# Side-chain edits in a minibinder against a Clostridioides difficile regulator

The target was a helix-turn-helix transcriptional regulator from Clostridioides difficile, or possibly one domain of it.

Target sequence: NGYKRQHVLYAWRNNMEYKKQLFVDIGKRLKICRNELNLTQEEFAEILGISLTYYGQIERGMNGPSLEKILLLYLKLNIDPTYLITGKVFYNLDVDVLLENCQSDKKHAFEQLIKNAINLLK

Starting minibinder sequence: SRAELIEELEEYAESVDPGEPEYRRKLRASAEALSSGDPAAADEAIDVLVELGQQHDDSPQLQEIIMELAEA

Predicted structure:
Amino acid sequence: NGYKRQHVLYAWRNNMEYKKQLFVDIGKRLKICRNELNLTQEEFAEILGISLTYYGQIERGMNGPSLEKILLLYLKLNIDPTYLITGKVFYNLDVDVLLENCQSDKKHAFEQLIKNAINLLK
Amino acid sequence: SRAELIEELEEYAESVDPGEPEYRRKLRASAEALSSGDPAAADEAIDVLVELGQQHDDSPQLQEIIMELAEA
């Protein structure tokens, strides 16, 4: 028991900074999503089935939402788990469809805008 | 200090989801055991807390309290 306890404590110590930063970032993104939805912390807590106090701790990054709560945020509020966890936003743009809807005399300029945007990412 | 850490544990126990009453009960019982003055009860409480911290990996707040209690 003593040696098993110490291995667990050692693992937590080694991962604590990373975990704290992960949950701080998740909490910030939750606040952004909530403000965009024009909902209060109390309303978010009710949707998640947790106390207002506990939700506030999640937004401050003191703890994280469980996997179940992340799923509820997606199912009930359409909050993307990938954004929440990683901060990445993926755009699924179909350039061919966009060009088909573009006026014929503007297609070249639109294509050049897309190429320029891609070059900015290099 | 150990007394301040036990108070933090008690405050954490009051903050947890009311829908998890067994979790809250175990946190409270562990805090009581740590305050008891009985070294064997305190040591057993740390083992219970470590297991709870493993089951709640989404709570670095709890895990940090446990780490400090085990070192105190």

All structures and binding effects described here are model predictions, and experiments might show otherwise.

## Helix 3 and the following loop

The first variant, D47->Y in binder helix 3, scored far below the starting design. D47 had formed a salt bridge with target R5, whereas the tyrosine variant could not be placed reliably on the target. Exchanging a compact carboxylate for a neutral ring probably removed an electrostatic anchor, although the added bulk may also have mattered.

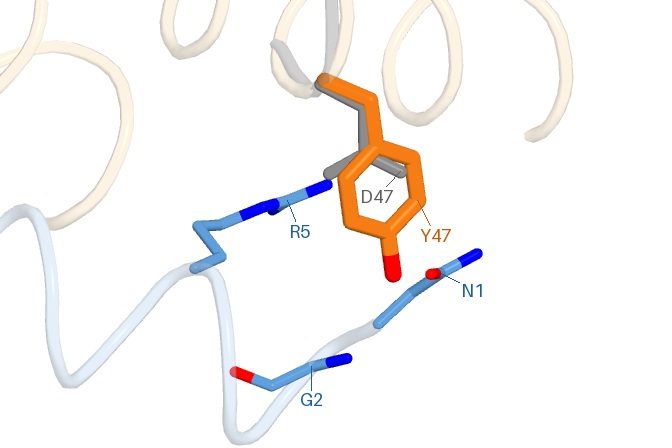
D47->Y laid onto the earlier pose near target N1, G2 and R5, with the old side chain gray, the new one orange and target residues blue. Here and below, any dashes link polar atoms that lie close in one sampled model; the text follows the consensus of the predictions, so the two can differ.

D58->S, in the binder loop before helix 4, left the prediction essentially unchanged and was not kept. Serine preserved the main-chain hydrogen bond and packing with target G64 but no longer touched S66. A bond between backbones needs no particular side chain, which may explain the tolerance.

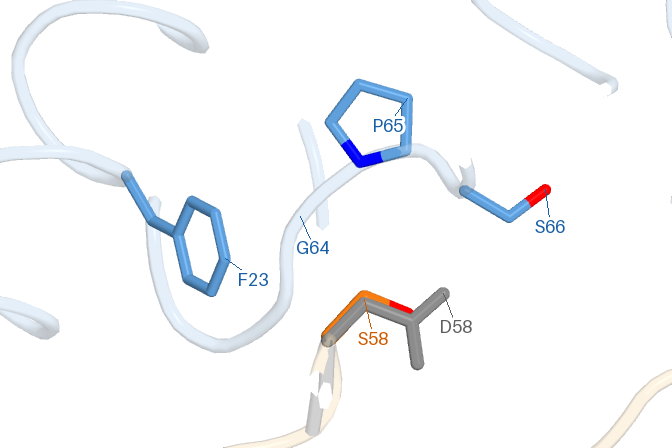
D58->S beside target F23, G64, P65 and S66.

With D58->E, the modelled interaction got stronger, and this variant became the best design so far. Glutamate kept the aspartate's contacts with target G64 and S66 and also reached P65. Elsewhere, binder D47 gained a hydrogen bond to target N1, and binder M67 lost contact with target M16. The extra methylene may have improved the fit along the target loop, though the contacts did not establish a cause.

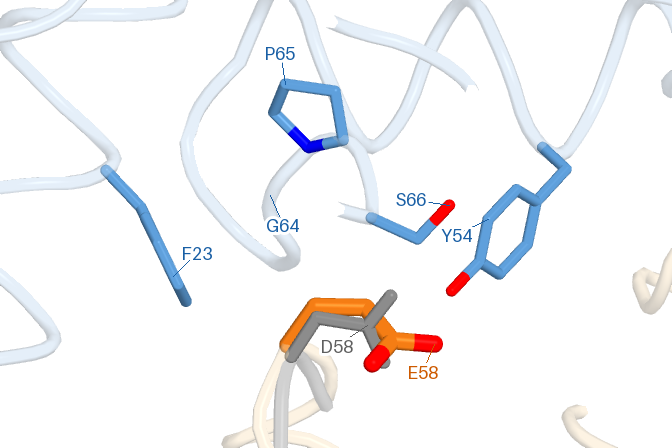
D58->E beside target F23, Y54, G64, P65 and S66.

I46->L, in binder helix 3, scored level with the best design so far and was set aside. Leucine lay against target R5 as isoleucine had, suggesting that either isomer could cover the arginine's aliphatic stem. Binder V50 also met R5, while the bond from D47 to target N1 disappeared.

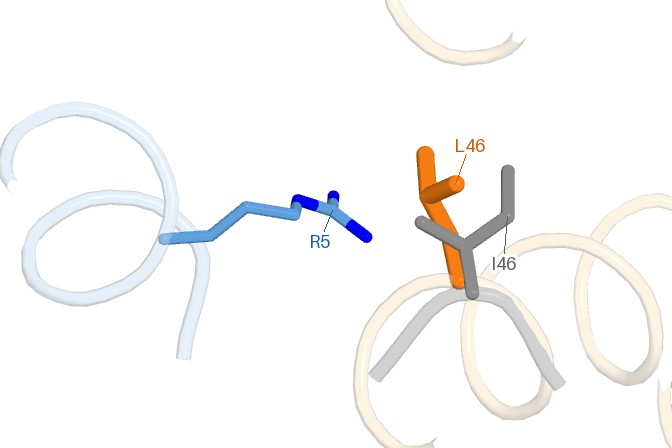
I46->L beside target R5.

## Contacts across helices 1, 3 and 4

Together, S15->L, I46->V and D47->L were predicted to weaken binding greatly, and were discarded. No dependable binding geometry emerged. S15, in binder helix 1, had hydrogen-bonded to target Q57 and, through a backbone contact, to S51, while I46 and D47 had engaged target R5. The leucines offered neither a hydroxyl nor a charge, and valine had less reach. Losing D47 may have sufficed, but the effects could not be separated.

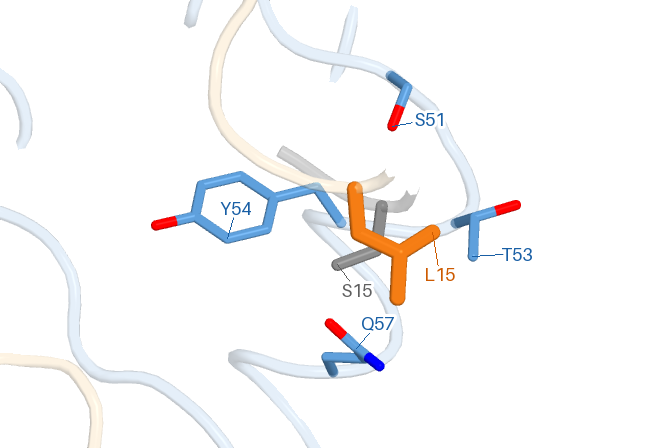
S15->L near target S51, T53, Y54 and Q57.

The variant carrying Q54->F, D57->E and M67->D came out far behind in the prediction and was also dropped. Its position on the target was uncertain. Previously, binder Q54 had rested on target V8, loop residue D57 had paired with K19, and M67 in helix 4 had lain against W12 and R13. Placing a carboxylate against tryptophan was plausibly costly, though the bulkier ring or lengthened acid could have contributed.

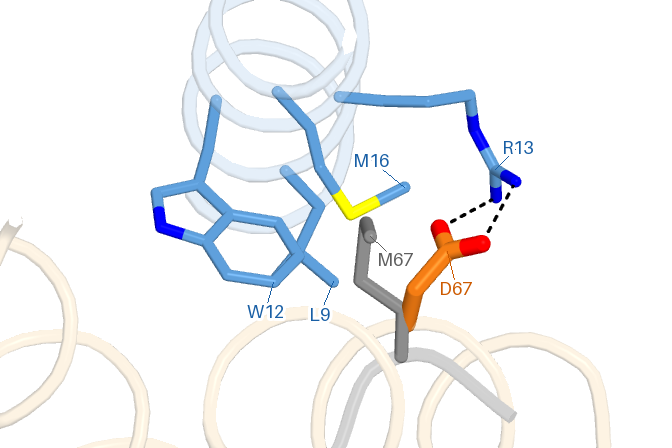
M67->D near target L9, W12, R13 and M16.

D47->S, E58->Y and Q61->E jointly scored far below the best design so far and were not retained. S47 hydrogen-bonded to target R5 but could not replace the salt bridge, and Y58 preserved the contacts with target G64, P65 and S66. In helix 4, Q61 had hydrogen-bonded to target N63, whereas E61 only grazed M62 and N63. Neighbouring binder P60 also withdrew from target M16 and N63. Poorer anchoring at both sites may have outweighed the packing gained by binder V50 and M67.

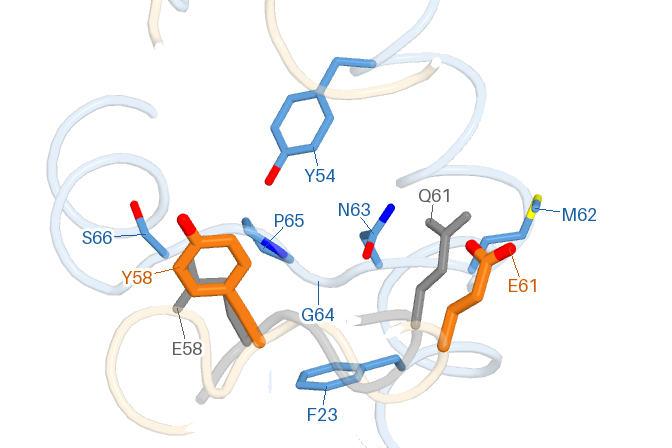
E58->Y and Q61->E near target F23, Y54 and the loop from M62 to S66.

M67->I made no appreciable difference to the modelled interaction, so methionine stayed. Isoleucine covered the same target residues, W12 and R13, although binder P60 lost contact with target M16 and D47 with N1. This helix 4 site seemed to accept either a flexible or a branched nonpolar side chain.

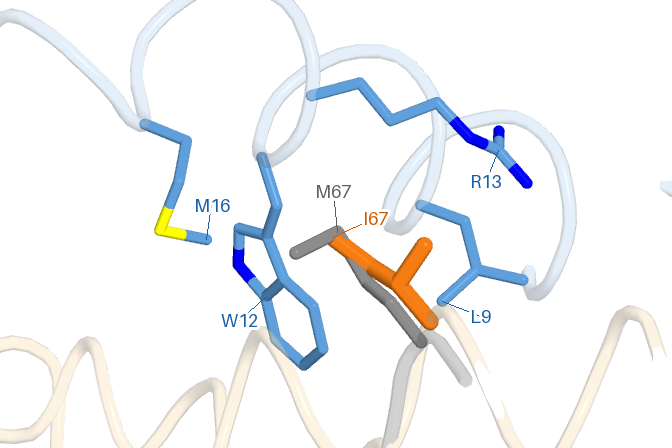
M67->I beside target L9, W12, R13 and M16.

## The binder loop and its flanking helices

The modelled interaction got weaker with D57->L, E58->M and Q61->I, which were not carried forward. L57 gave up the salt bridge with target K19 and settled on F23. M58 left G64 for W12 and a backbone hydrogen bond to K19, while I61 touched M62 without bonding to N63. Binder D17 also shifted from target I50 to Y54. The binder had apparently repositioned, and its new nonpolar contacts seemed not to repay the lost polar ones.

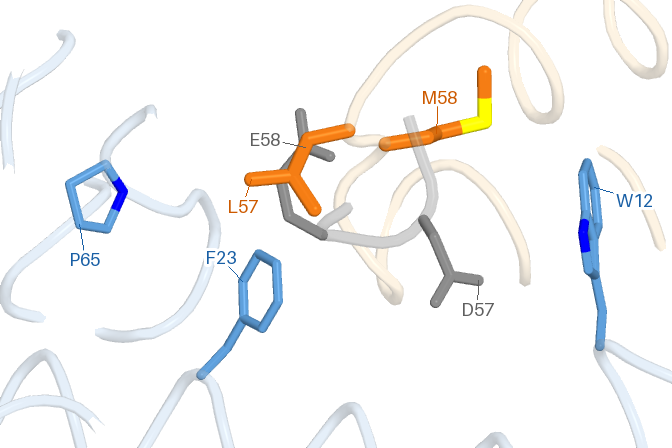
E58->M and D57->L near target W12, F23 and P65, with the old binder laid onto the new pose.

On its own, E58->V scored about the same as the best design so far and was not adopted. Valine retained the main-chain bond to target G64 and the contact with S66, trading P65 for F23. Binder D57 lost its salt bridge with target K19. Thus neither a charge at position 58 nor contact with P65 appeared essential.

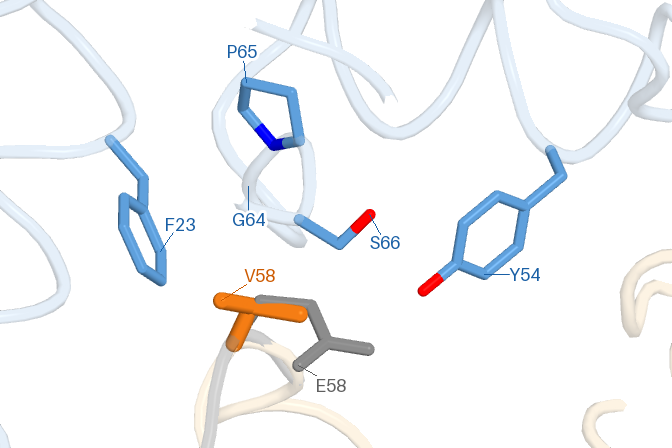
E58->V beside target F23, Y54, G64, P65 and S66.

A large weakening of binding was predicted for D47->E, Q61->I and E64->V, and the variant was rejected. The model found no convincing arrangement of the complex. The edits lengthened the acid facing target R5, removed the amide bonded to N63, and eliminated the helix 4 salt bridge with K20. Keeping a negative charge at position 47 was not enough in this combination, but glutamate could not be blamed individually.

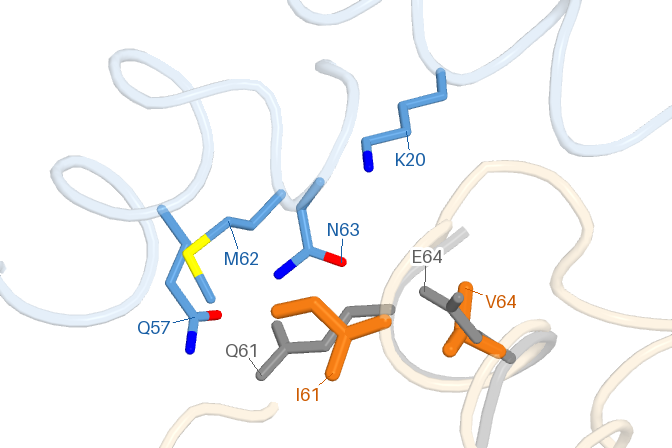
Q61->I and E64->V near target K20, Q57, M62 and N63.

Combining D57->P, Q61->L and E71->D gave a variant that came out behind in the prediction and was set aside. P57 kept the backbone hydrogen bond to target K19 but lacked the salt bridge, whereas D71, in helix 4, still paired with target R13. L61 touched M62 and, like isoleucine earlier, made no bond to N63. That recurring loss was a possible cause, though no edit was isolated here.

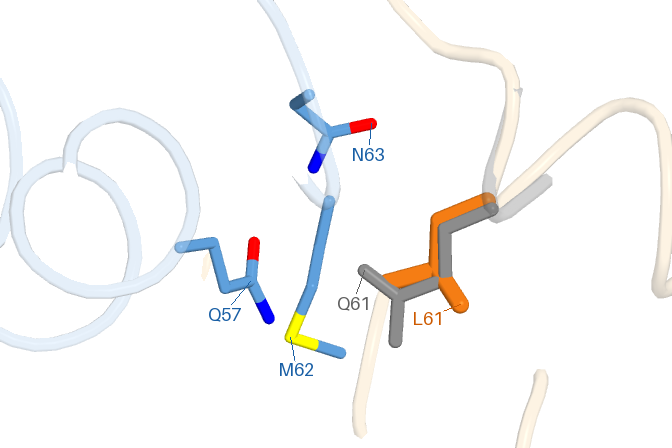
Q61->L beside target Q57, M62 and N63.

D17->S, D47->Q and E58->Q together scored far below the best design so far and were abandoned. The binder had no well-defined placement. Three acids had been neutralized: loop residue D17 beside target I50, D47 at R5, and E58 along G64 to S66. Since position 58 had tolerated neutral residues, the missing salt bridge to R5 was a likelier explanation, with the effect of S17 unresolved.

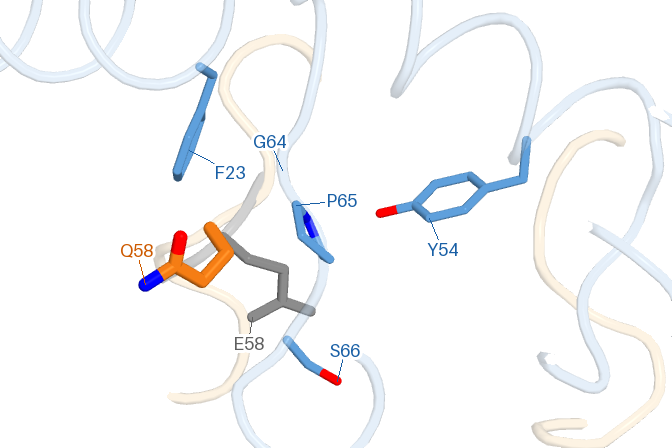
E58->Q laid onto the earlier pose near target F23, Y54, G64, P65 and S66.

## Packing against the target helices

V50->Y, in binder helix 3, was predicted to weaken binding, so valine remained. Valine had touched target V8, whereas tyrosine spread over R5, V8 and L9, and binder M67 and A70 also met L9. The broader contact did not explain the decline; the ring may have crowded a site better suited to a small side chain.

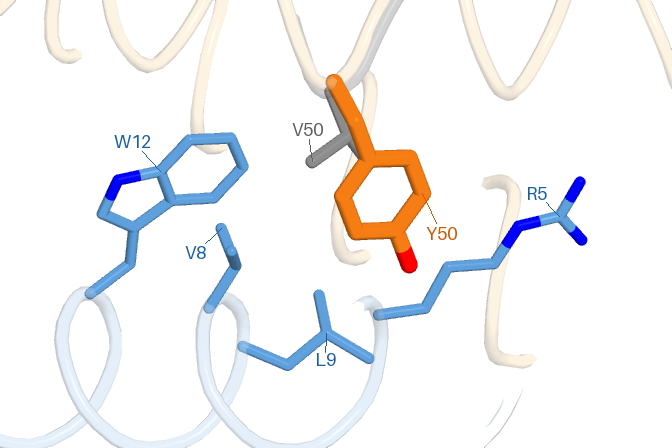
V50->Y beside target R5, V8, L9 and W12.

With P60->L, Q61->M and I66->T, all in binder helix 4, the modelled interaction got stronger, and the variant became the best design so far. L60 kept proline's packing on target M16, K19 and F23, extended it to K20, and made a backbone hydrogen bond to N63. M61 lost glutamine's side-chain bond to N63 but kept the backbone one, while lying against Q57, M62 and N63. T66 touched target W12 as isoleucine had.

Leucine offers a backbone NH that proline lacks, and unbranched methionine may have fitted where isoleucine and leucine at position 61 had lost their hold on N63. The improvement nevertheless belonged to the three edits jointly.

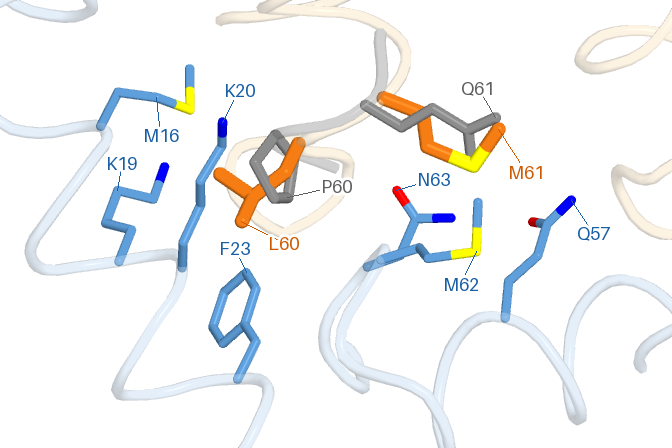
P60->L and Q61->M among target M16, K19, K20, F23, Q57, M62 and N63.

In this new background, I46->L again left the prediction practically unaltered and was not kept. Leucine maintained the packing on target R5, and binder V50 additionally reached R5 and L9. The two isomers still appeared interchangeable.

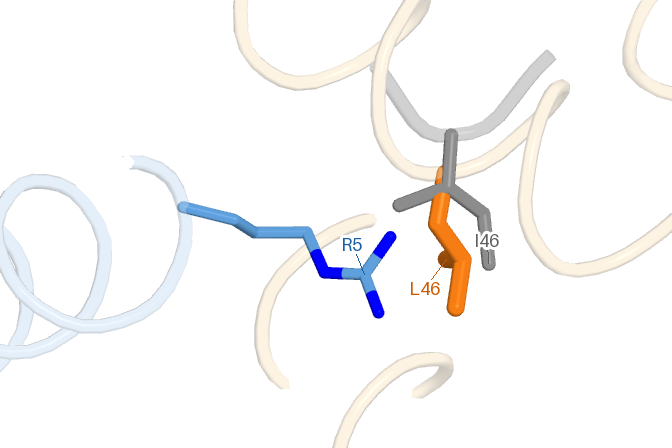
I46->L next to target R5.

## The binder loops and the target surface

The variant with D17->R, I46->Y and E58->Y came out far behind in the prediction and was discarded. R17 kept the contact with target I50 and added packing and a hydrogen bond to the backbone of G49. Y46 still met target R5, and Y58 still met G64 and S66, but binder D57 lost its salt bridge with K19. These modest changes did not account for so large a decline, although added bulk and lost negative charge were possible contributors.

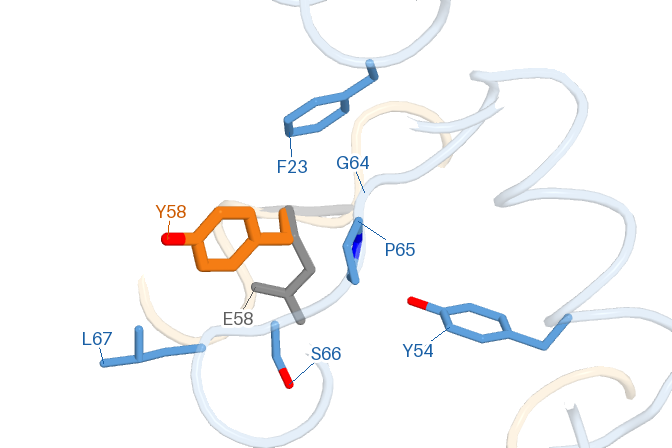
E58->Y beside target F23, Y54 and G64 to L67.

D57->P alone scored on a par with the best design so far and was not carried forward. Proline kept the backbone hydrogen bond to target K19 without the salt bridge, and binder P18 gained contact with target I50. The charge therefore seemed dispensable here, hinting that the earlier decline with this proline arose from its companion edits.

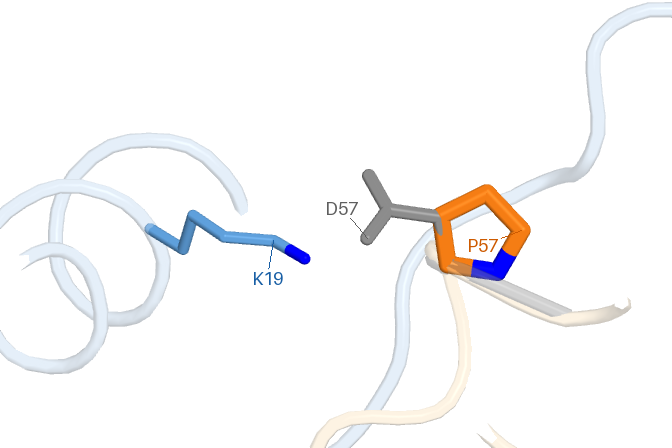
D57->P beside target K19.

## The resulting interface

The best design overall carried D58->E, P60->L, Q61->M and I66->T. It scored far above the starting design, with a confidently predicted interface.

Final sequence: SRAELIEELEEYAESVDPGEPEYRRKLRASAEALSSGDPAAADEAIDVLVELGQQHDESLMLQEITMELAEA

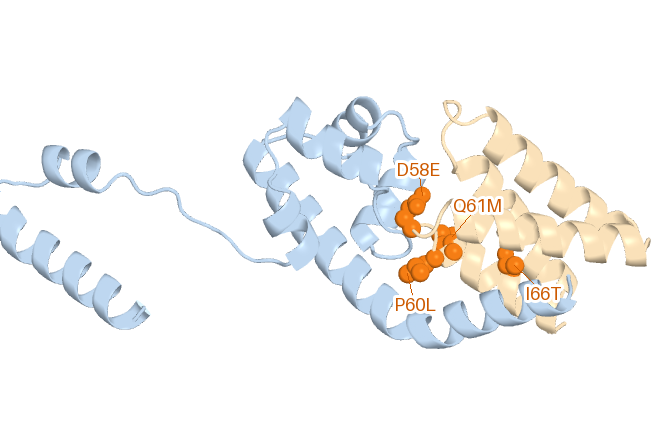
The final complex, with the target pale blue, the binder pale orange and side chains differing from the start as orange spheres.

The predictions favored aspartate at binder position 47, which joined D43 in pairing with target R5. Every variant replacing it scored far lower, although only tyrosine was tested alone. Nearby, they favored isoleucine or leucine at 46 and valine over tyrosine at 50.

In the binder loop, backbone bonds to target K19 and G64 appeared more important than charge. Position 57 tolerated proline, and position 58 did better with glutamate than aspartate, with valine comparable to glutamate. Tyrosine at 58 occurred only in poorly scoring combinations.

Along helix 4, the predictions favored L60, M61 and T66 as a set, covering the target's M16 to F23 surface, its M62 and N63 loop residues, and W12. Position 67 suited methionine or isoleucine against W12 and R13, while E64 and E71 paired with target K20 and R13, though neither acid was tested alone. Overall, the predictions favored fitted nonpolar packing that preserved backbone bonds, and argued against removing D47, loosening the hold on target N63, or adding aromatic bulk merely to enlarge the contact.